Mutational analysis of a minibinder against a Paracoccaceae response regulator

The target was a response regulator from Paracoccaceae, possibly a single domain of the full protein. The site comprised a helical face bearing both hydrophobic and acidic side chains, together with neighbouring loops.

Target sequence: MKILVVEDNAIIGYDLVAMLEDWGYVAKGPLPSNEEALAEIAAFVPDAVILDIQLKGGVLSDPVADDLTRRGIPFLCLTGFDSDLYDQMPAFADVPHLEKPMGNEALRNAIQALLGSRCTCTAA

Starting binder, 71 residues: SRYLSAEEIDLLFRQFDENFDEYYNYYVRRRALNSGMSRDDIRRMLRNMSREEAIRFILRDLFGRRLFKNQ

Predicted structure:
């Protein structure tokens, strides 16, 4: 399972990638901008994305969220203390949210649920 | 798992030093969530360190297996 991390904070981004790799996922990132994220989604074709709502300079990641929705790629959103103002935007409203920092088990469970949601066990 | 490059390690140090309070508080909260220590106990442990010692300790705790190939 391939996971892409979109996060402009290097400490948080590398921490997330390290946890994902420890759990056996193929992880890429952290990607700090909408432009880099959109290019990598096309190239890497991730199975899921961990998407920070707010990127460098207060720029919102709704272009990435909209692209993921259009492609049918599941994602969860990360919120900081400040980003709860934006979590009701249509691009972000109907996906799982986690507040940073999150516990290891909470993140692991959220990712497993996210990947399970793409597996429609009734697809026979 | 891959090892972090010297360039990546330098980036992490620089960003931590530039945003010390933010990443210090991130680590304290993250460690409290994943251990039996309170936030206050973790802060008390770190208070005995210089700024540089604290940054090194935290990066080692977060990324330890990825730092040591070229240390």
């Amino acid at each position: 399972m391939k996971i892409l991390v979109v996060e402009d904070n290097a400490i948080i981004g590398y921490d997330l990638v390290a946890m994902l790799e420890d759990w056996g996922y193929v992880a890429k990132g952290p990607l700090p901008s909408n432009e880099e994220a959109l290019a990598e989604i096309a190239a890497f074709v991730p199975d899921a994305v961990i998407l920070d709502i707010q990127l460098k300079g207060g720029v919102l990641s709704d272009p990435v969220a909209d692209d993921l929705t259009r492609r049918g790629i599941p994602f969860l959103c990360l919120t900081g203390f400040d980003s709860d103002l934006y979590d009701q935007m249509p691009a972000f409203a109907d996906v799982p949210h986690l507040e940073k920092p999150m516990g290891n088990e909470a993140l692991r469970n959220a990712i497993q649920a996210l990947l399970g949601s793409r597996c429609t066990c009734t697809a026979a | 798992s891959r090892y972090l490059s010297a360039e990546e390690i330098d980036l992490l140090f620089r960003q931590f030093d530039e945003n010390f309070d933010e990443y210090y508080n991130y680590y304290v909260r993250r460690r409290a969530l994943n251990s039996g220590m309170s936030r206050d106990d973790i802060r008390r442990m770190l208070r005995n360190m210089s700024r540089e010692e604290a940054i090194r300790f935290i990066l080692r705790d977060l990324f330890g297996r990825r730092l040591f190939k070229n240390q």

In the starting model, binder helix 1 lay against target Ala10, Ile11 and Tyr14. Helix 2 ran from target Asn9 past Asp15 to the Pro101–Asn104 segment, and helix 4 followed the target helix from Tyr14 to Asp22. All structures and effects came from computational prediction, and none was measured in the laboratory. Each design introduced binder mutations into the current lead, initially the starting sequence.

1. The R2N and R30Y mutations decreased predicted affinity. Binder Arg30 had formed a salt bridge with target Asp15, packed against Met19 and hydrogen-bonded to Asn104, whereas binder Arg2 had only grazed the target. The mutant could not be placed reliably, so its contacts offered no explanation. The starting sequence remained the current lead.

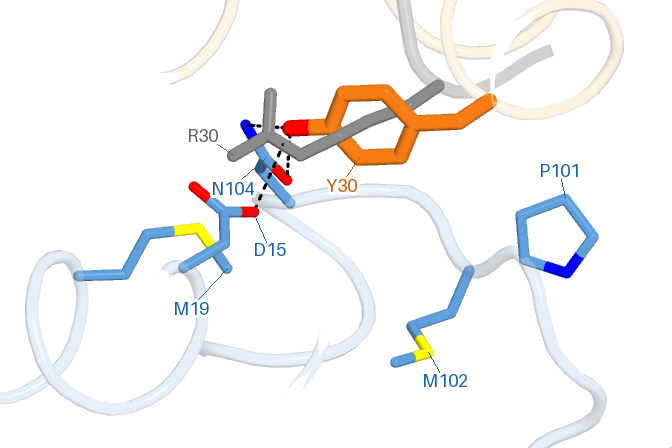
R30Y is shown with the old side chain in gray, the new one in orange, and target residues including Asp15, Met19 and Asn104 in blue. Each close-up shows one of several predicted models, with close polar atoms joined by dashes; the discussion ignores those that don't recur across predictions.

2. Y26F, in helix 2, decreased predicted affinity and was discarded. The ring still rested on target Ile12 and Pro101, but the hydrogen bond to Asp15 disappeared with the hydroxyl, and binder Arg30 lost contact with target Met19. Tyrosine probably suited this position because it could serve both a nonpolar surface and a carboxylate.

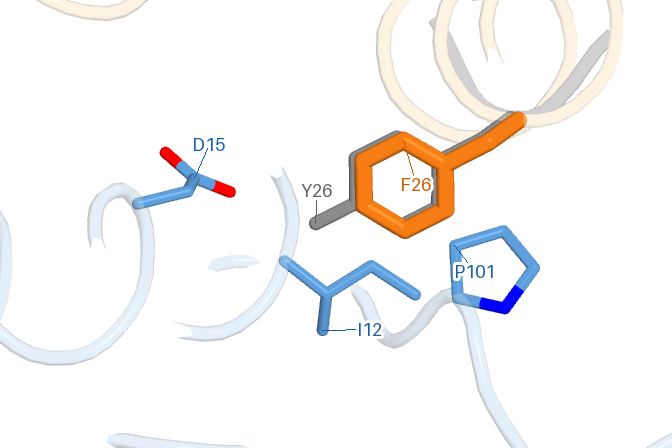
Y26F is shown with target Ile12, Asp15 and Pro101.

3. With L11Y and R65P, predicted affinity increased greatly. In helix 1, binder Tyr11 packed against target Ala10, which leucine had scarcely reached. In helix 4, proline gave up the salt bridge from binder Arg65 to target Asp22 and made no lasting contact. Better packing or a stiffer backbone may have contributed, but neither mutation was tested alone. This design became the current lead.

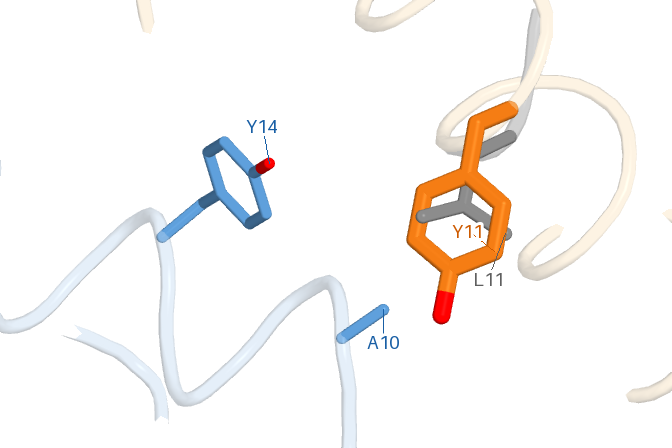
L11Y is shown beside target Ala10 and Tyr14.

4. Combining R30Y, N34T, L62E and R66M caused a large decrease in predicted affinity. Binder Tyr30 lacked the salt bridge to target Asp15, and binder Thr34 lost the hydrogen bonds to target Asn104. Binder Met66 still touched target Ala18 but could not pair with Glu21 or Asp22, while binder Glu62 brought a like charge near target Asp15. Together the changes probably matched this acidic face poorly, and none was kept.

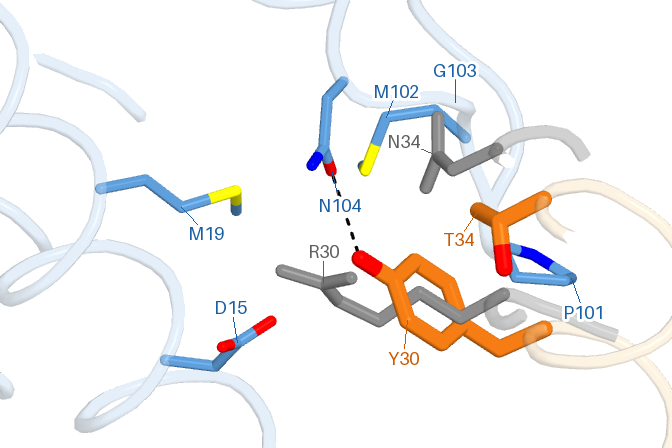
R30Y and N34T are shown with target Asp15, Met19 and Pro101–Asn104.

5. The design carrying E8Y and R30K showed sharply decreased predicted affinity and was set aside. Binder Lys30 preserved the salt bridge to target Asp15, but binder Tyr8 only brushed target Tyr14, to which glutamate had hydrogen-bonded. Binder Leu12, Gln15 and Leu33 also lost packing against target Tyr14, Ala10 and Pro101, respectively. The bulky ring may have unsettled helix 1, although the two mutations were not separated here.

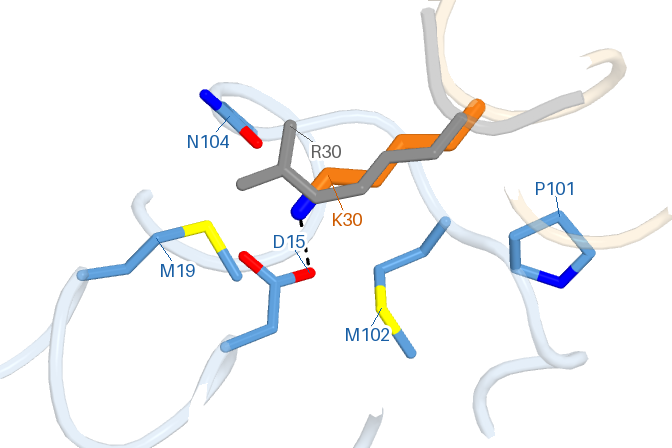
R30K is shown near target Asp15, Met19 and Pro101.

6. R29N with R66Y greatly decreased predicted affinity, leaving the current lead in place. Binder Asn29 still contacted target Pro101. Binder Tyr66 retained the packing and backbone hydrogen bond at target Ala18, but the salt bridges to Glu21 and Asp22 were gone. Lost charge pairing was a plausible cause, though a contribution from R29N could not be excluded.

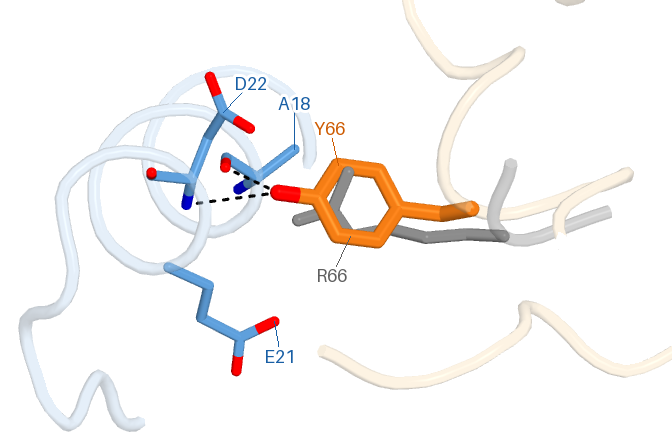
R66Y is shown with target Ala18, Glu21 and Asp22.

7. Y23N, in helix 2, increased predicted affinity and entered the current lead. Asparagine kept the hydrogen bond to target Asn9 and the contact with Ile11, while giving up packing against Asn9 and a hydrogen bond to the Ala10 backbone. The contacts did not explain the gain; a compact polar side chain may simply have fitted more easily.

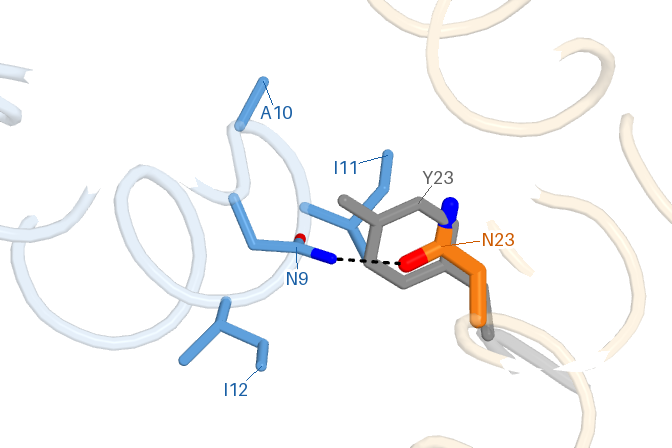
Y23N is shown beside target Asn9, Ala10, Ile11 and Ile12.

8. After E8T, predicted affinity was essentially unchanged. Threonine replaced the hydrogen bond to target Tyr14 with packing against the same residue, suggesting that this bond from helix 1 was dispensable. The mutation was not retained.

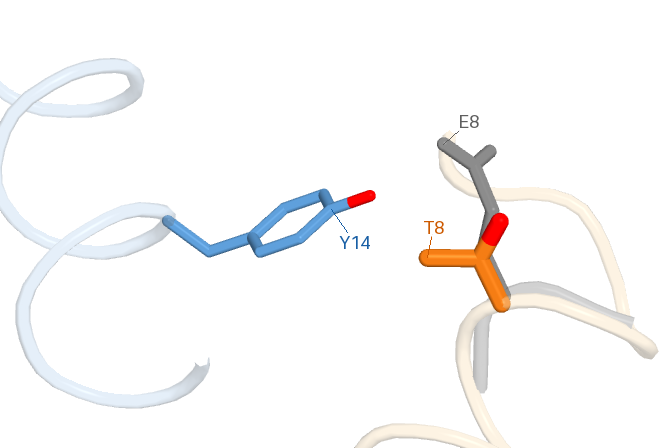
E8T is shown with target Tyr14.

9. A6P and R30K together left predicted affinity about the same, and neither was carried forward. Binder position 6, in helix 1, had no persistent target contact with either side chain. Binder Lys30 maintained the salt bridge to target Asp15 and the contact with Met19, and it hydrogen-bonded to Asn104. Lysine thus appeared an adequate substitute for arginine, which pointed toward E8Y as the likelier liability in design 5.

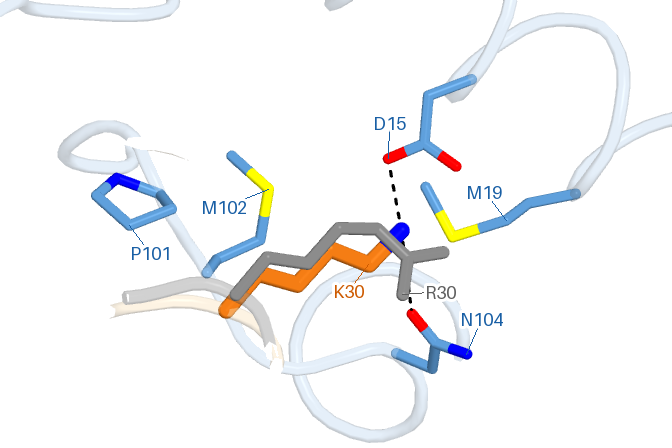
R30K is shown with target Asp15, Met19 and Asn104.

10. With L4V and L33T, predicted affinity decreased, and the pair was dropped. In the binder's N-terminal loop, Val4 no longer held the contact with target Tyr14. In helix 2, binder Leu33 had covered target Pro101, Met102 and Gly103, whereas threonine only skimmed Gly103. Both shorter side chains gave up packing, so either could have been responsible.

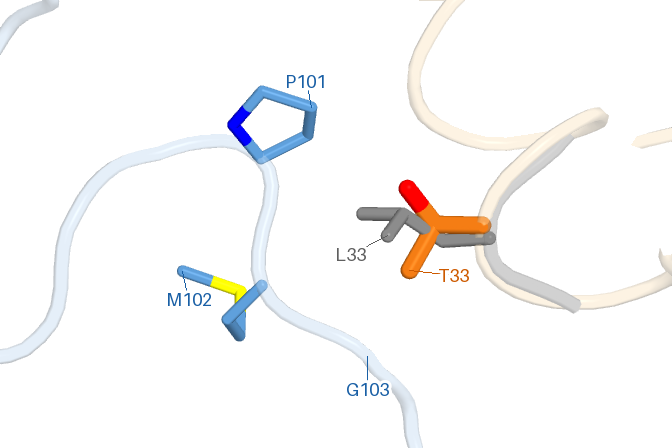
L33T is shown against target Pro101, Met102 and Gly103.

11. Introducing S1G, E22Q, L33W and R66H decreased predicted affinity substantially. Binder position 1 stayed marginal, and binder Trp33 still covered target Pro101–Gly103. Binder Gln22, however, lost the hydrogen bond to target Asn9. Binder His66 packed against target Ala18 without bonding to its backbone or pairing with Glu21 and Asp22. Histidine is shorter than arginine and mostly neutral, which may have mattered, but its effect was not isolated. The current lead was kept.

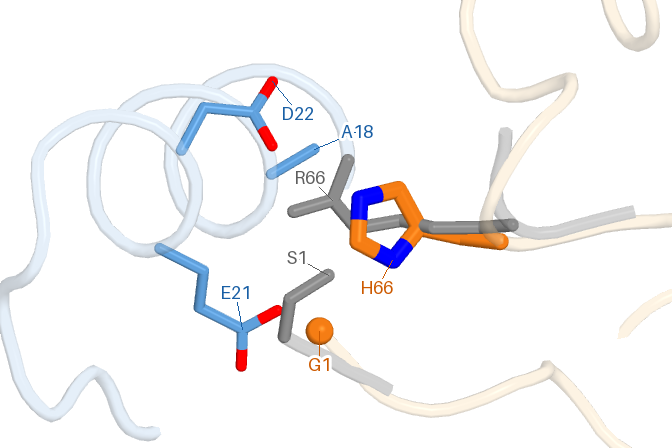
R66H and S1G are shown with target Ala18, Glu21 and Asp22.

12. The combination of L4Y, N19L, R30K and F68K increased predicted affinity and became the current lead. Binder Tyr4 preserved packing against target Tyr14, now between aromatic side chains. Binder Lys30 kept the interactions with target Asp15 and Met19 and also reached Pro101. In the binder's loops, Leu19 lightly touched target Asn9, and position 68 remained without stable contact. The gain came although binder Glu8 lost its hydrogen bond to target Tyr14 and binder Leu12 its contact with target Ala10. No single mutation could be credited.

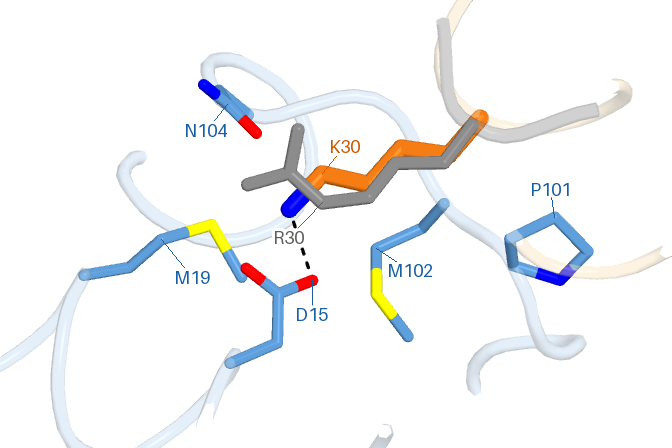
R30K is shown among target Asp15, Met19, Pro101 and Met102.

13. L12V plus L59N produced a large decrease in predicted affinity and was rejected. Binder Leu12 had packed against target Ile11 and Tyr14, while binder Leu59, in helix 4, had only grazed target Ile11. No dependable binding arrangement emerged for the mutant. Removing hydrophobic bulk may have weakened the interface, the binder's own fold, or both.

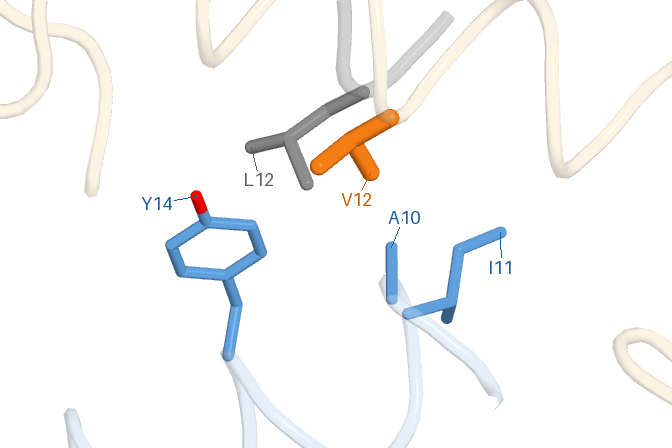
L12V is shown with target Ala10, Ile11 and Tyr14.

14. K30L had little effect on predicted affinity and was not adopted. Leucine kept the contact with target Pro101 but lost those with Met19 and Asp15, including the salt bridge. Binder Tyr26 also stopped packing against target Asp15. A positive charge at binder position 30 therefore seemed unnecessary in this background.

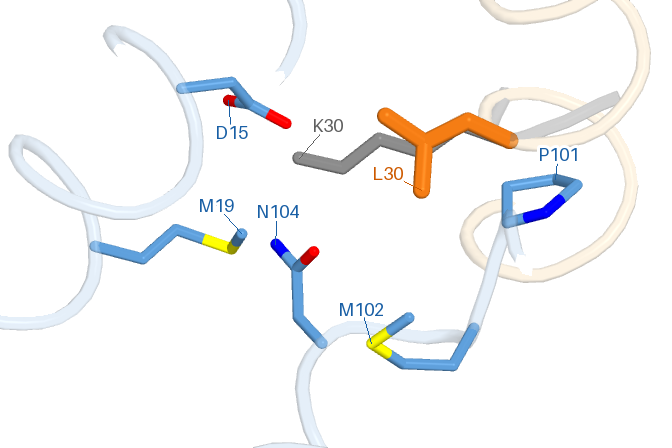
K30L is shown near target Asp15, Met19 and Pro101.

15. With N48G, predicted affinity held steady. This binder loop position made no sustained target contact before or after the mutation, consistent with the neutral result. The current lead kept its asparagine.

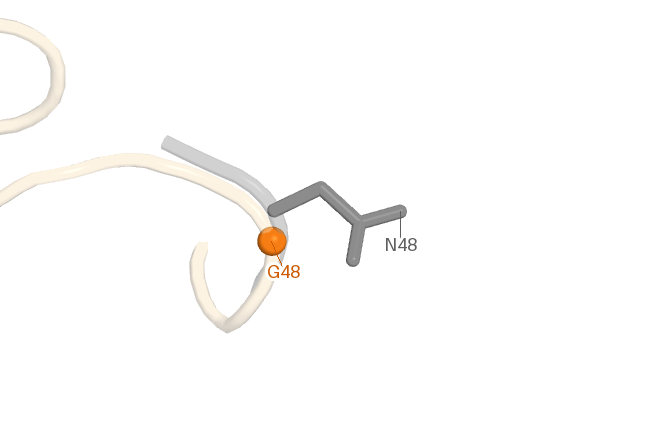
N48G is shown with no target residue close enough to be drawn.

16. R29M, in helix 2, left predicted affinity roughly unchanged and was not kept. Methionine still lay against target Pro101 but lost the contact with Phe81 and the hydrogen bond to the Lys100 backbone. Those additional interactions apparently contributed little, and a long nonpolar side chain seemed sufficient.

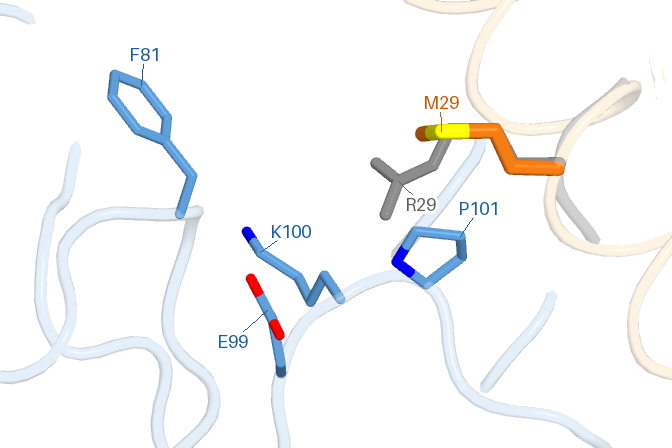
R29M is shown with target Phe81, Glu99, Lys100 and Pro101.

Design 12 was the best overall, with a confidently modelled interface and predicted affinity far above that of the starting binder. It carried L4Y, L11Y, N19L, Y23N, R30K, R65P and F68K.

Final sequence: SRYYSAEEIDYLFRQFDELFDENYNYYVRKRALNSGMSRDDIRRMLRNMSREEAIRFILRDLFGPRLKKNQ

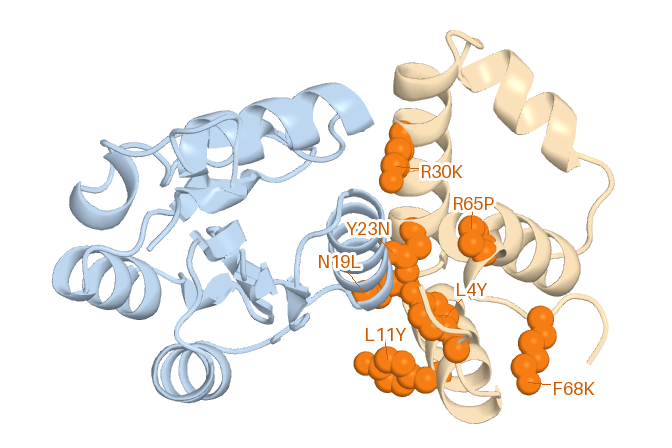
The final complex is shown with the target in pale blue, the binder in pale orange and the side chains that differ from the start as orange spheres.

Overall, the predictions favored large nonpolar or aromatic side chains over target Ala10, Ile11 and Tyr14, supplied by binder Tyr4, Tyr11, Leu12, Phe16 and Phe63. Target Asn9 was met by hydrogen-bonding groups from binder Glu22 and Asn23, with asparagine preferred to tyrosine at the latter position. Binder position 26 favored a ring bearing a hydroxyl for target Asp15. Further along helix 2, binder Leu33 covered target Pro101–Gly103, and binder Asn34 hydrogen-bonded to target Asn104. A long, positively charged side chain appeared best at binder position 66, facing target Glu21 and Asp22: every design that replaced this arginine had much lower predicted affinity, although each carried other mutations.

The predictions tolerated threonine at binder position 8, methionine at 29, and lysine or leucine at 30, so not every modelled hydrogen bond or salt bridge needed preserving. They argued directly against removing the hydroxyl of binder Tyr26. On the weaker evidence of combined mutations, they also disfavored tyrosine at binder positions 8 and 30, shorter side chains at 4, 12 and 33, a polar residue at 59, and an acidic one at 62 beside target Asp15.